Editing a nanobody against a sponge calponin-homology domain protein

The target is a calponin-homology (CH) domain-containing protein from the sponge Amphimedon queenslandica, and the sequence used here may be just one domain of it. The site consists of a helical surface and the loop that precedes it.

Target sequence: MDGPDNLLETQAGRSALRVTTTAYTKWINAHFKAAGEEELTDLFNDLRDGSKLMTLIEILTGTKLVREKGKTRNHHMINITTVIDFLQSKEKIDLVGITSSGIADGNQTLTLGLIWKLILRYQVLIIT

Starting nanobody (VHH) sequence: EVQLVESGGGLVQAGGSLRLSCVASGITDGLISMAWYRQPPGNERDWVATIQNGGIFYADSVKGRFTVSRDNAKNTLYLQMNSLEPEDTATYYCWDQFREIWGQGTLVTVSS

A model of the two together, with the target as the first chain:
Amino acid sequence: MDGPDNLLETQAGRSALRVTTTAYTKWINAHFKAAGEEELTDLFNDLRDGSKLMTLIEILTGTKLVREKGKTRNHHMINITTVIDFLQSKEKIDLVGITSSGIADGNQTLTLGLIWKLILRYQVLIIT
Amino acid sequence: EVQLVESGGGLVQAGGSLRLSCVASGITDGLISMAWYRQPPGNERDWVATIQNGGIFYADSVKGRFTVSRDNAKNTLYLQMNSLEPEDTATYYCWDQFREIWGQGTLVTVSS
């Protein structure tokens, strides 16, 4: 399966987007289920506040991330930026072009791009 | 041991300005994710502003009036507060998110 940057703006591309979205959601939920966390039901909306993304990173890396408790878009963006800064500075993952605002807005291309980078880095035996 | 020390608080009239500083000692890897919080008398500590490598964020009540910045060479976080209002009266704290360390606070009193 190709990464999100190979999806087309046609009917074939939209079908591949659905398949990719399903596969990425299953990958995350395998980790969440194993950790006793509530599984995602809507990949693009469920990651918008940054909290579940932080949970995923904590599971994948064993680190602790400190969350902002507020519910405003600014608090969501702070949480997502914390994740991005951690991944770039401590995990040395190149996330150029992936913005906190894009994730907070539920942008499909940016959200899938972020998850693809995580799959490339942390995938062990989860894809089945 | 890392410590955060705030300074620059004081009494100021409404419409005035103050610049707060937060100096971090014992740091060798810089200030990555830092915030200002404030605690009005008799109230809970409220978020004011956050500066991260990936962005700068402000509470709606201070946006356009307050500016957060940092000087990595001095390991210092700043809060420039303009157009101060009596509702800005609080003890202001700096917070290092990754180290989970609070400063001692500096009191700002805005009189009408």

Residues are numbered sequentially along each chain, not by an antibody scheme. All structures and outcomes here are computed predictions, not laboratory measurements.

The target's helix presents hydrophobic Met77 and Ile78 among Asn74, His75, Thr81, Thr82 and Asp85, while its loop places Val66 between the charged Lys64 and Glu68. In the starting design, binder Trp47, Thr50, Gln52 and Phe57 gather around target Ile78, and the binder's third complementarity-determining region (CDR3) reaches the loop. Each variant edits the current lead, the best binder so far, beginning with this design.

The variant Gln52→Ser/Gly55→Leu, in CDR2, is expected to reduce affinity sharply. Binder Gln52 lies against target Ile78 and Thr81 and hydrogen-bonds to Thr82 and the Ile78 backbone, whereas binder Gly55 only grazes Thr81. The variant has no reliably predicted binding position. Serine may be too short to replace glutamine, or leucine may fit poorly in place of glycine; the two effects cannot be separated.

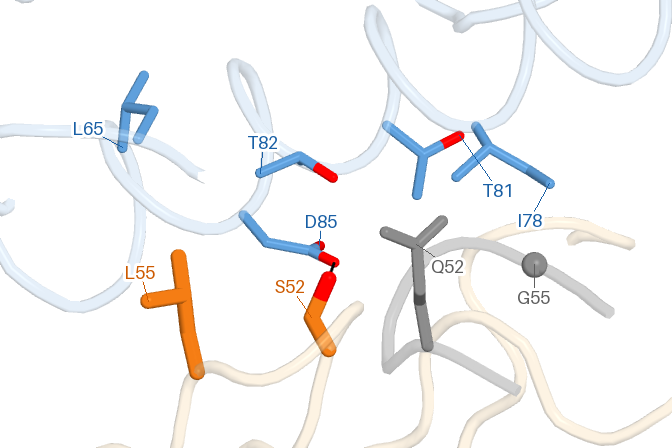
Gln52→Ser/Gly55→Leu near target Ile78, Thr81 and Thr82, with old side chains in gray, new ones in orange and target residues in blue. Dashes in these pictures mark polar contacts in a single prediction; the text goes by what most predictions agree on, which may be fewer bonds.

In CDR3, Gln97→Phe is also expected to reduce affinity greatly. Binder Gln97 rests on target Val66 and hydrogen-bonds to its backbone and to Thr82. A phenyl ring can make neither bond, which may explain why the model cannot place this variant with confidence.

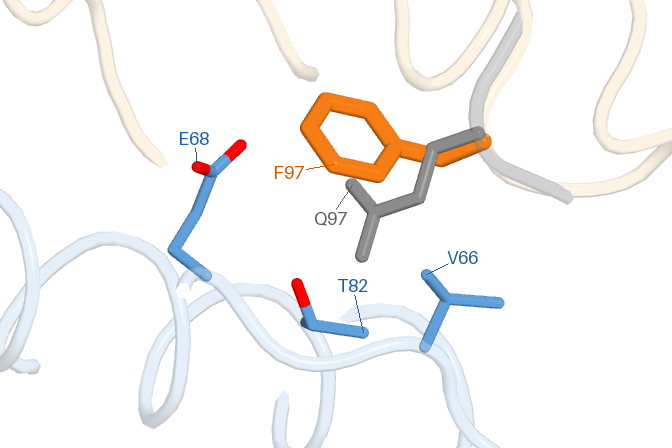
Gln97→Phe, laid onto the earlier design's pose, beside target Val66, Glu68 and Thr82.

For Asp29→Arg/Thr50→Ile/Phe98→Leu, a large reduction in affinity is expected. In the current lead, binder Asp29 brushes target Lys90, binder Thr50 meets target Ile78, and binder Phe98 covers target Thr82. No dependable complex emerges after the edits. Arginine near a lysine could be repulsive, but no single edit can be blamed.

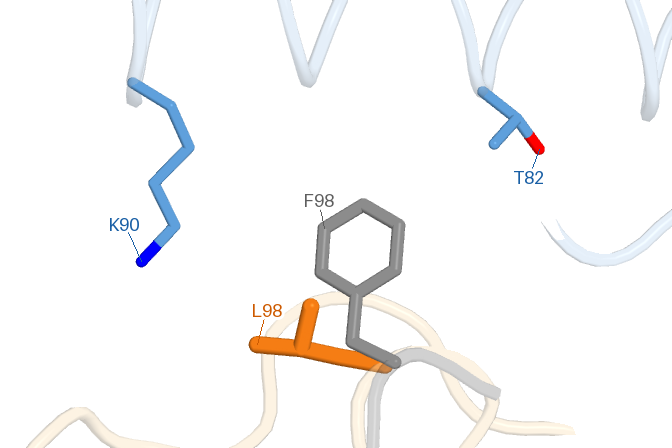
Phe98→Leu, superimposed on the earlier pose, with target Thr82 and Lys90.

Thr50→Glu is expected to reduce affinity steeply. The small threonine sits against target Ile78, and with glutamate there the docking becomes uncertain. A likely reason is the cost of stripping water from a charged group to press it against a hydrophobic side chain.

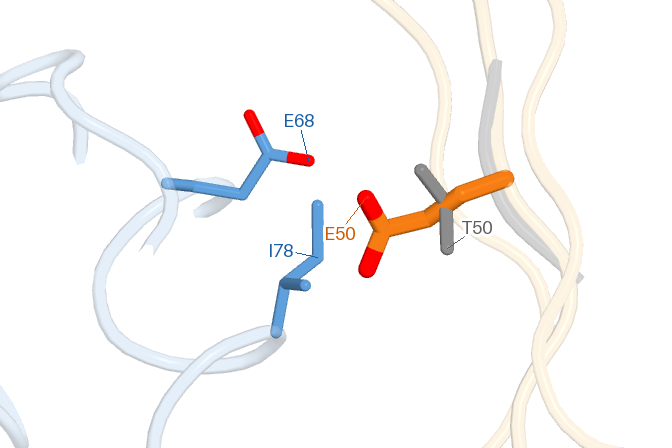
Thr50→Glu, laid onto the earlier pose, near target Glu68 and Ile78.

Gln52→Trp is likewise expected to reduce affinity greatly. Glutamine's contacts with target Ile78, Thr81 and Thr82 give way to no trustworthy arrangement, perhaps because the rigid indole is too large for this spot on the helix. The starting design remains the current lead.

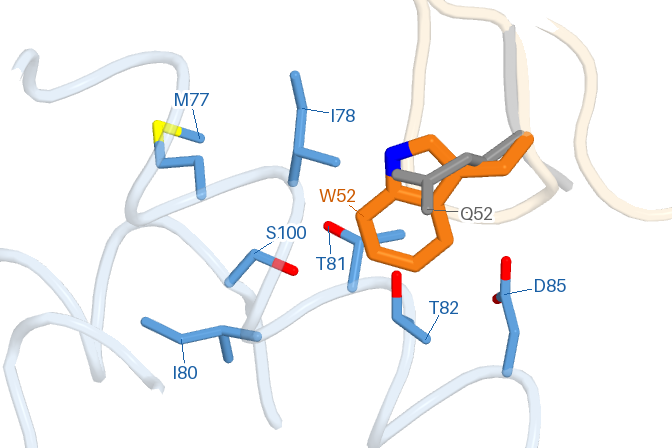
Gln52→Trp, overlaid on the earlier pose, among target Met77, Ile78, Thr81, Thr82 and Asp85.

Gln97→Arg is expected to enhance affinity, and this variant becomes the current lead. Arginine keeps the hydrogen bond to the backbone of target Val66, though it no longer packs against that residue, and it touches Thr82 instead of hydrogen-bonding to it. It also forms a salt bridge with target Glu68. That pairing plausibly supplies the gain, since a long, positive side chain can satisfy both the loop's backbone and its acidic residue.

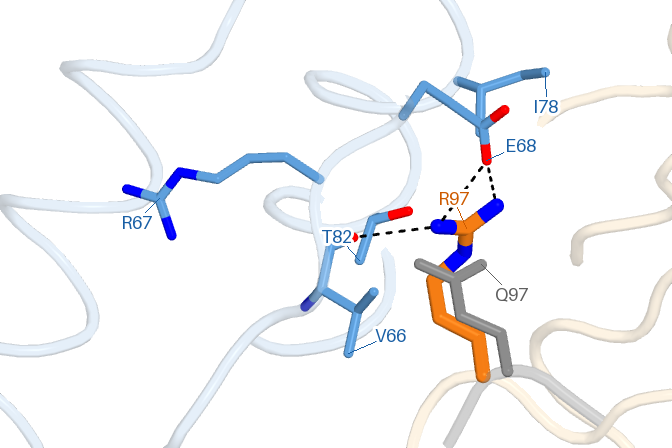
Gln97→Arg beside target Val66, Glu68 and Thr82.

With Arg97 in place, Asn53→Glu/Phe98→Tyr is expected to reduce affinity sharply. The backbone of binder Asn53 hydrogen-bonds to target Asp85, whereas Glu53 brings a negative charge close to that same carboxylate. Binder Phe98 lies against target Thr82 and Phe86, but Tyr98 finds no lasting contact. Elsewhere, binder Gln52 loses its hold on target Ile78 and binder Asp29 loses a salt bridge to target Lys90, although Arg97 gains a hydrogen bond to target Thr82. Charge repulsion is a reasonable suspect, but this variant does not isolate it.

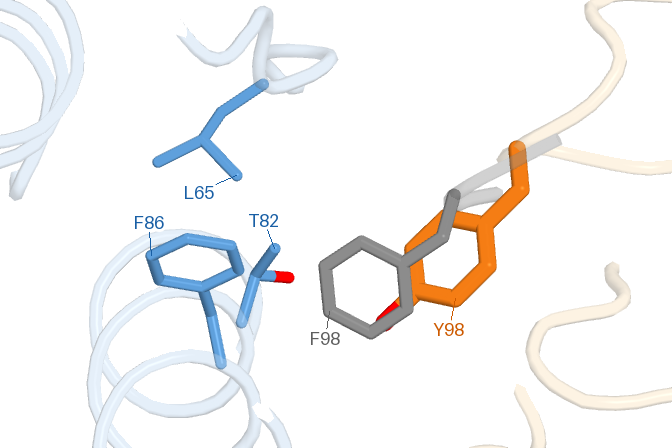
Phe98→Tyr with target Leu65, Thr82 and Phe86.

Tyr58→Val/Phe98→Tyr is expected to enhance affinity, and both edits pass into the current lead. Where binder Tyr58 only skims target Asn74 in the preceding lead, Val58 makes a backbone hydrogen bond to it. Tyr98 keeps contact with target Thr82 but not Phe86, and binder Arg97 adds packing against target Val66 and a hydrogen bond to Thr82. The binder gives up the Asp29 salt bridge, the packing of Gln52 on target Ile78 and the backbone bond from Asn53 to target Asp85. These mixed changes do not clearly explain the gain. Tyr98 is evidently tolerated here, however, which strengthens the suspicion against Glu53.

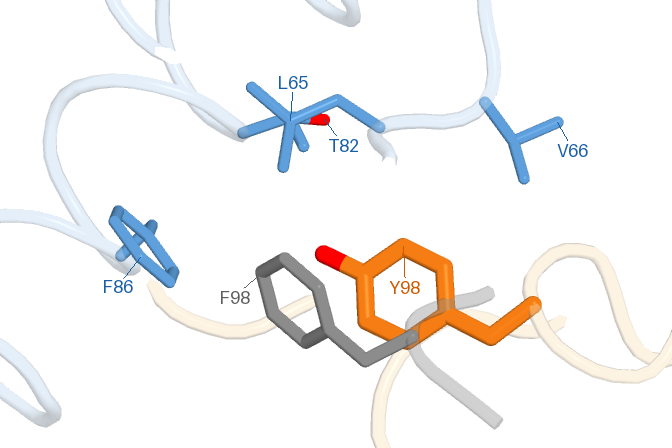
Phe98→Tyr near target Leu65, Val66, Thr82 and Phe86.

A large reduction in affinity is expected from Arg97→Ala/Tyr98→Ala. The edits remove the side chain that engages target Val66, Glu68 and Thr82, along with the neighbouring ring on Thr82, and the binder is no longer placed reliably. Methyl groups are probably too short to reach these partners, though the share of each edit is unknown.

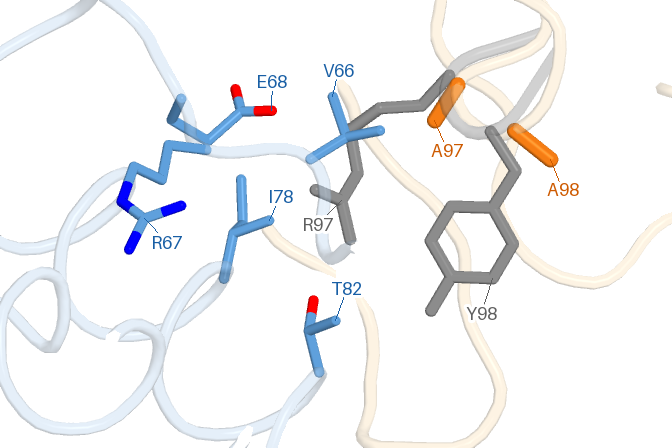
Arg97→Ala/Tyr98→Ala, laid onto the earlier pose, with target Val66, Glu68 and Thr82.

Gln52→Leu/Val58→Tyr/Arg97→Lys is expected to enhance affinity, so the current lead now carries Leu52, Lys97 and Tyr98, with the original Tyr58 restored. Leu52 gives up glutamine's hydrogen bonds but lies against target Ile78 as well as Thr81. Tyr58 keeps the backbone bond to target Asn74. Lys97 preserves arginine's contacts with target Val66 and Glu68, without the bond to Thr82. The backbones of binder Asn53 and Gly54 gain hydrogen bonds to target Asp85, while Asn53 stops packing on that residue and Tyr98 leaves target Thr82. A better hydrophobic fit on the helix is plausible, but this variant alone cannot assign the credit.

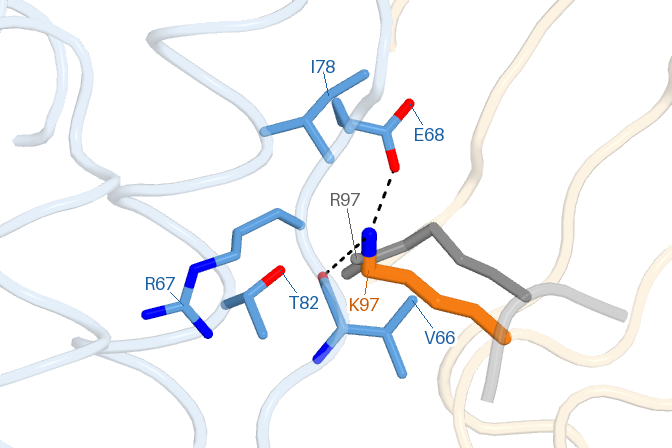
Arg97→Lys beside target Val66, Glu68 and Thr82.

Leu52→Gln/Gly54→Asn/Lys97→Arg is expected to reduce affinity greatly. Gln52 trades packing on target Ile78 for a hydrogen bond to Thr82. Asn54 hydrogen-bonds to target Asp85 and Gln88 in place of glycine's backbone bond to Asp85, and Arg97 bonds to target Thr82 but no longer rests on Val66. Added hydrogen bonds need not help, because polar groups must surrender bonds with water to form them.

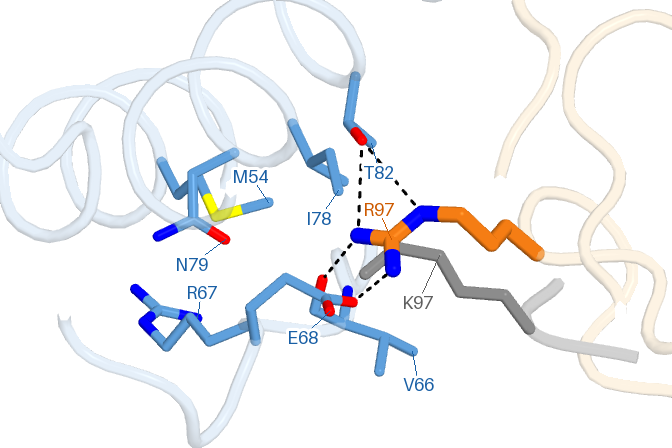
Lys97→Arg among target Val66, Glu68, Ile78 and Thr82.

For Ile32→Phe/Leu52→Gln, the expectation is again much reduced affinity. Binder position 32, in CDR1, makes no persistent target contact with either side chain. Gln52 once more keeps target Thr81 and bonds to Thr82 while losing Ile78. That shared loss points toward position 52, although an indirect effect of Phe32 is possible.

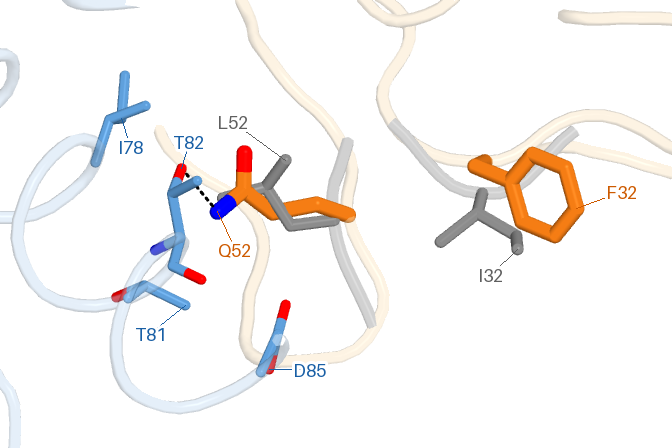
Ile32→Phe/Leu52→Gln with target Ile78, Thr81, Thr82 and Asp85.

Leu52→Gln/Gly54→Asn is expected to reduce affinity sharply as well. Asn54 retains the backbone bond to target Asp85, packs against it and adds hydrogen bonds to Asp85 and Gln88, and binder Lys97 gains a bond to target Thr82. This richer polar network apparently does not make up for exchanging leucine's contact with target Ile78 for glutamine's bond to Thr82.

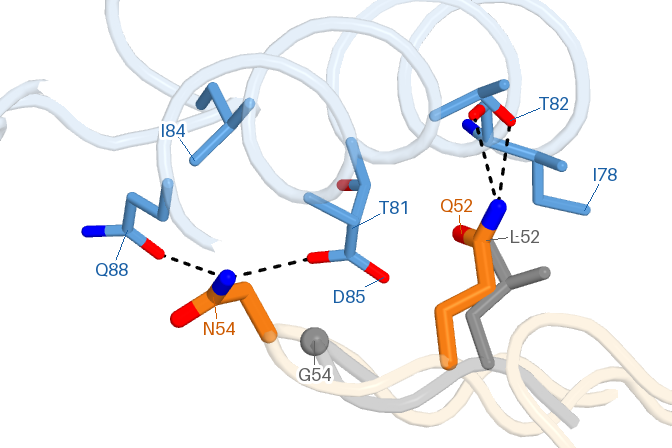
Leu52→Gln/Gly54→Asn near target Ile78, Thr82, Asp85 and Gln88.

Lys97→Arg alone is expected to leave affinity about the same, and the current lead keeps lysine. Both residues bond to the backbone of target Val66 and pair with Glu68; arginine swaps packing on Val66 for a hydrogen bond to Thr82. Their shared reach and charge seem to be what matters, which suggests that the gain from Gln52→Leu/Val58→Tyr/Arg97→Lys owes little to lysine.

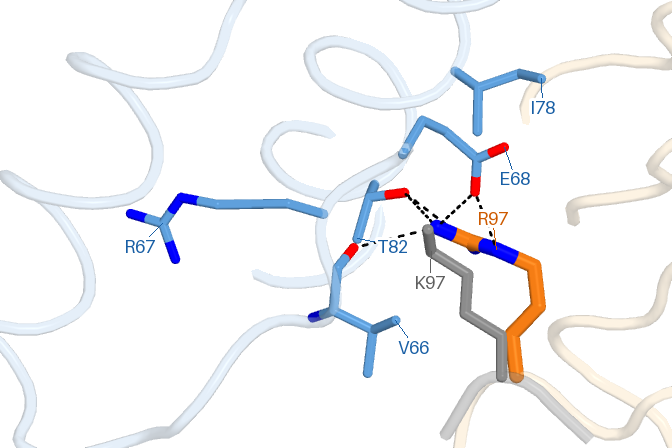
Lys97→Arg beside target Val66, Arg67, Glu68 and Thr82.

Lys97→Ala/Glu100→Asp is expected to reduce affinity greatly. In the current lead, binder Lys97 pairs with target Glu68, binder Glu100 pairs with target Lys64, and both lean on target Val66. The variant yields no convincing complex. Alanine removes a charge and aspartate shortens the reach of the other, so either or both may loosen the hold on the loop.

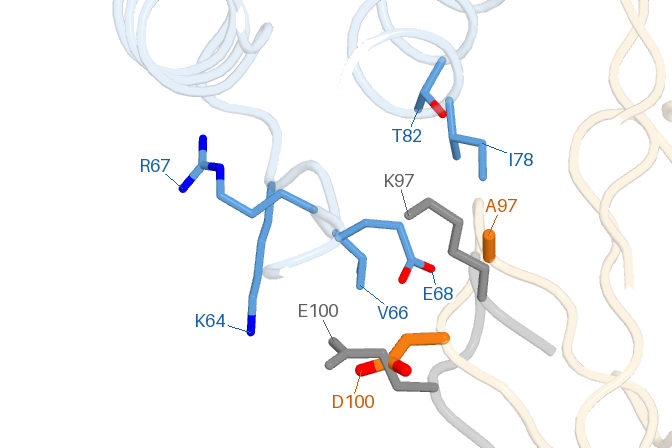
Lys97→Ala/Glu100→Asp, overlaid on the earlier pose, with target Lys64, Val66 and Glu68.

With Lys97→Thr, a steep reduction in affinity is expected. Threonine still touches target Val66 but makes neither the hydrogen bond to its backbone nor the salt bridge to Glu68. Packing alone therefore appears insufficient at this position.

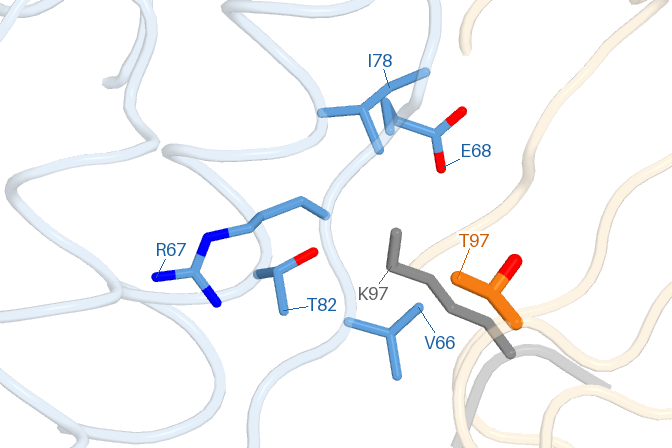
Lys97→Thr near target Val66, Glu68 and Thr82.

Leu52→Gln by itself is expected to reduce affinity greatly. Glutamine keeps target Thr81 and hydrogen-bonds to Thr82, as binder Lys97 now also does, but the packing on target Ile78 disappears. This single edit isolates the value of leucine and could account for the losses in the combined variants containing Leu52→Gln. The likely explanation is that a medium-sized nonpolar side chain covers Ile78 better than an amide does.

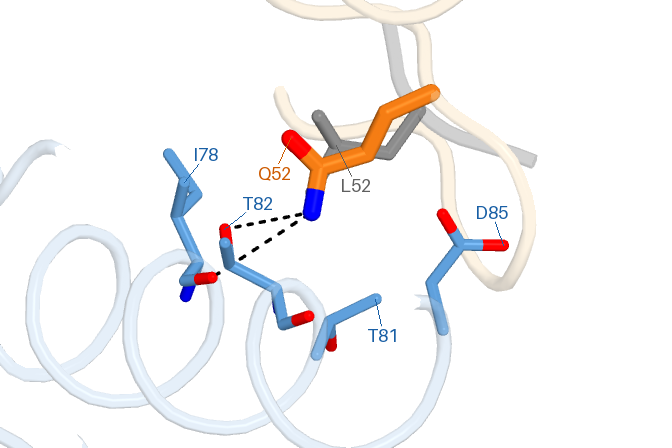
Leu52→Gln with target Ile78, Thr81, Thr82 and Asp85.

The best design overall differs from the start by Gln52→Leu/Gln97→Lys/Phe98→Tyr. Together these edits are expected to enhance affinity greatly, and the interface is predicted with confidence.

Final nanobody sequence: EVQLVESGGGLVQAGGSLRLSCVASGITDGLISMAWYRQPPGNERDWVATILNGGIFYADSVKGRFTVSRDNAKNTLYLQMNSLEPEDTATYYCWDKYREIWGQGTLVTVSS

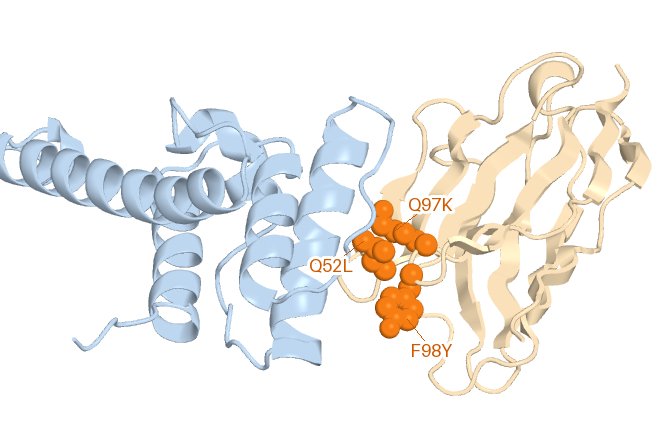
The whole final complex, with the target in pale blue, the binder in pale orange and the side chains that differ from the start as orange spheres.

On the target's helix, the predictions favor a largely nonpolar cover for Ile78, built from binder Trp47, Thr50, Leu52 and Phe57. Position 52 does best with leucine, ahead of polar glutamine or bulky tryptophan, and position 50 does better with threonine than with glutamate. Backbone hydrogen bonds flank this patch, from binder Asn53 and Gly54 to target Asp85 and from binder Tyr58 to target Asn74. Binder Tyr98 is carried along without evidence of a benefit of its own.

At the target's loop, the predictions favor lysine or arginine at binder position 97, reaching both the backbone of target Val66 and the charge of Glu68, with binder Glu100 retained opposite target Lys64. They disfavor short or aromatic residues at 97, a negative charge against target Ile78 and probably beside Asp85, and extra hydrogen bonds bought at the cost of leucine's packing on Ile78.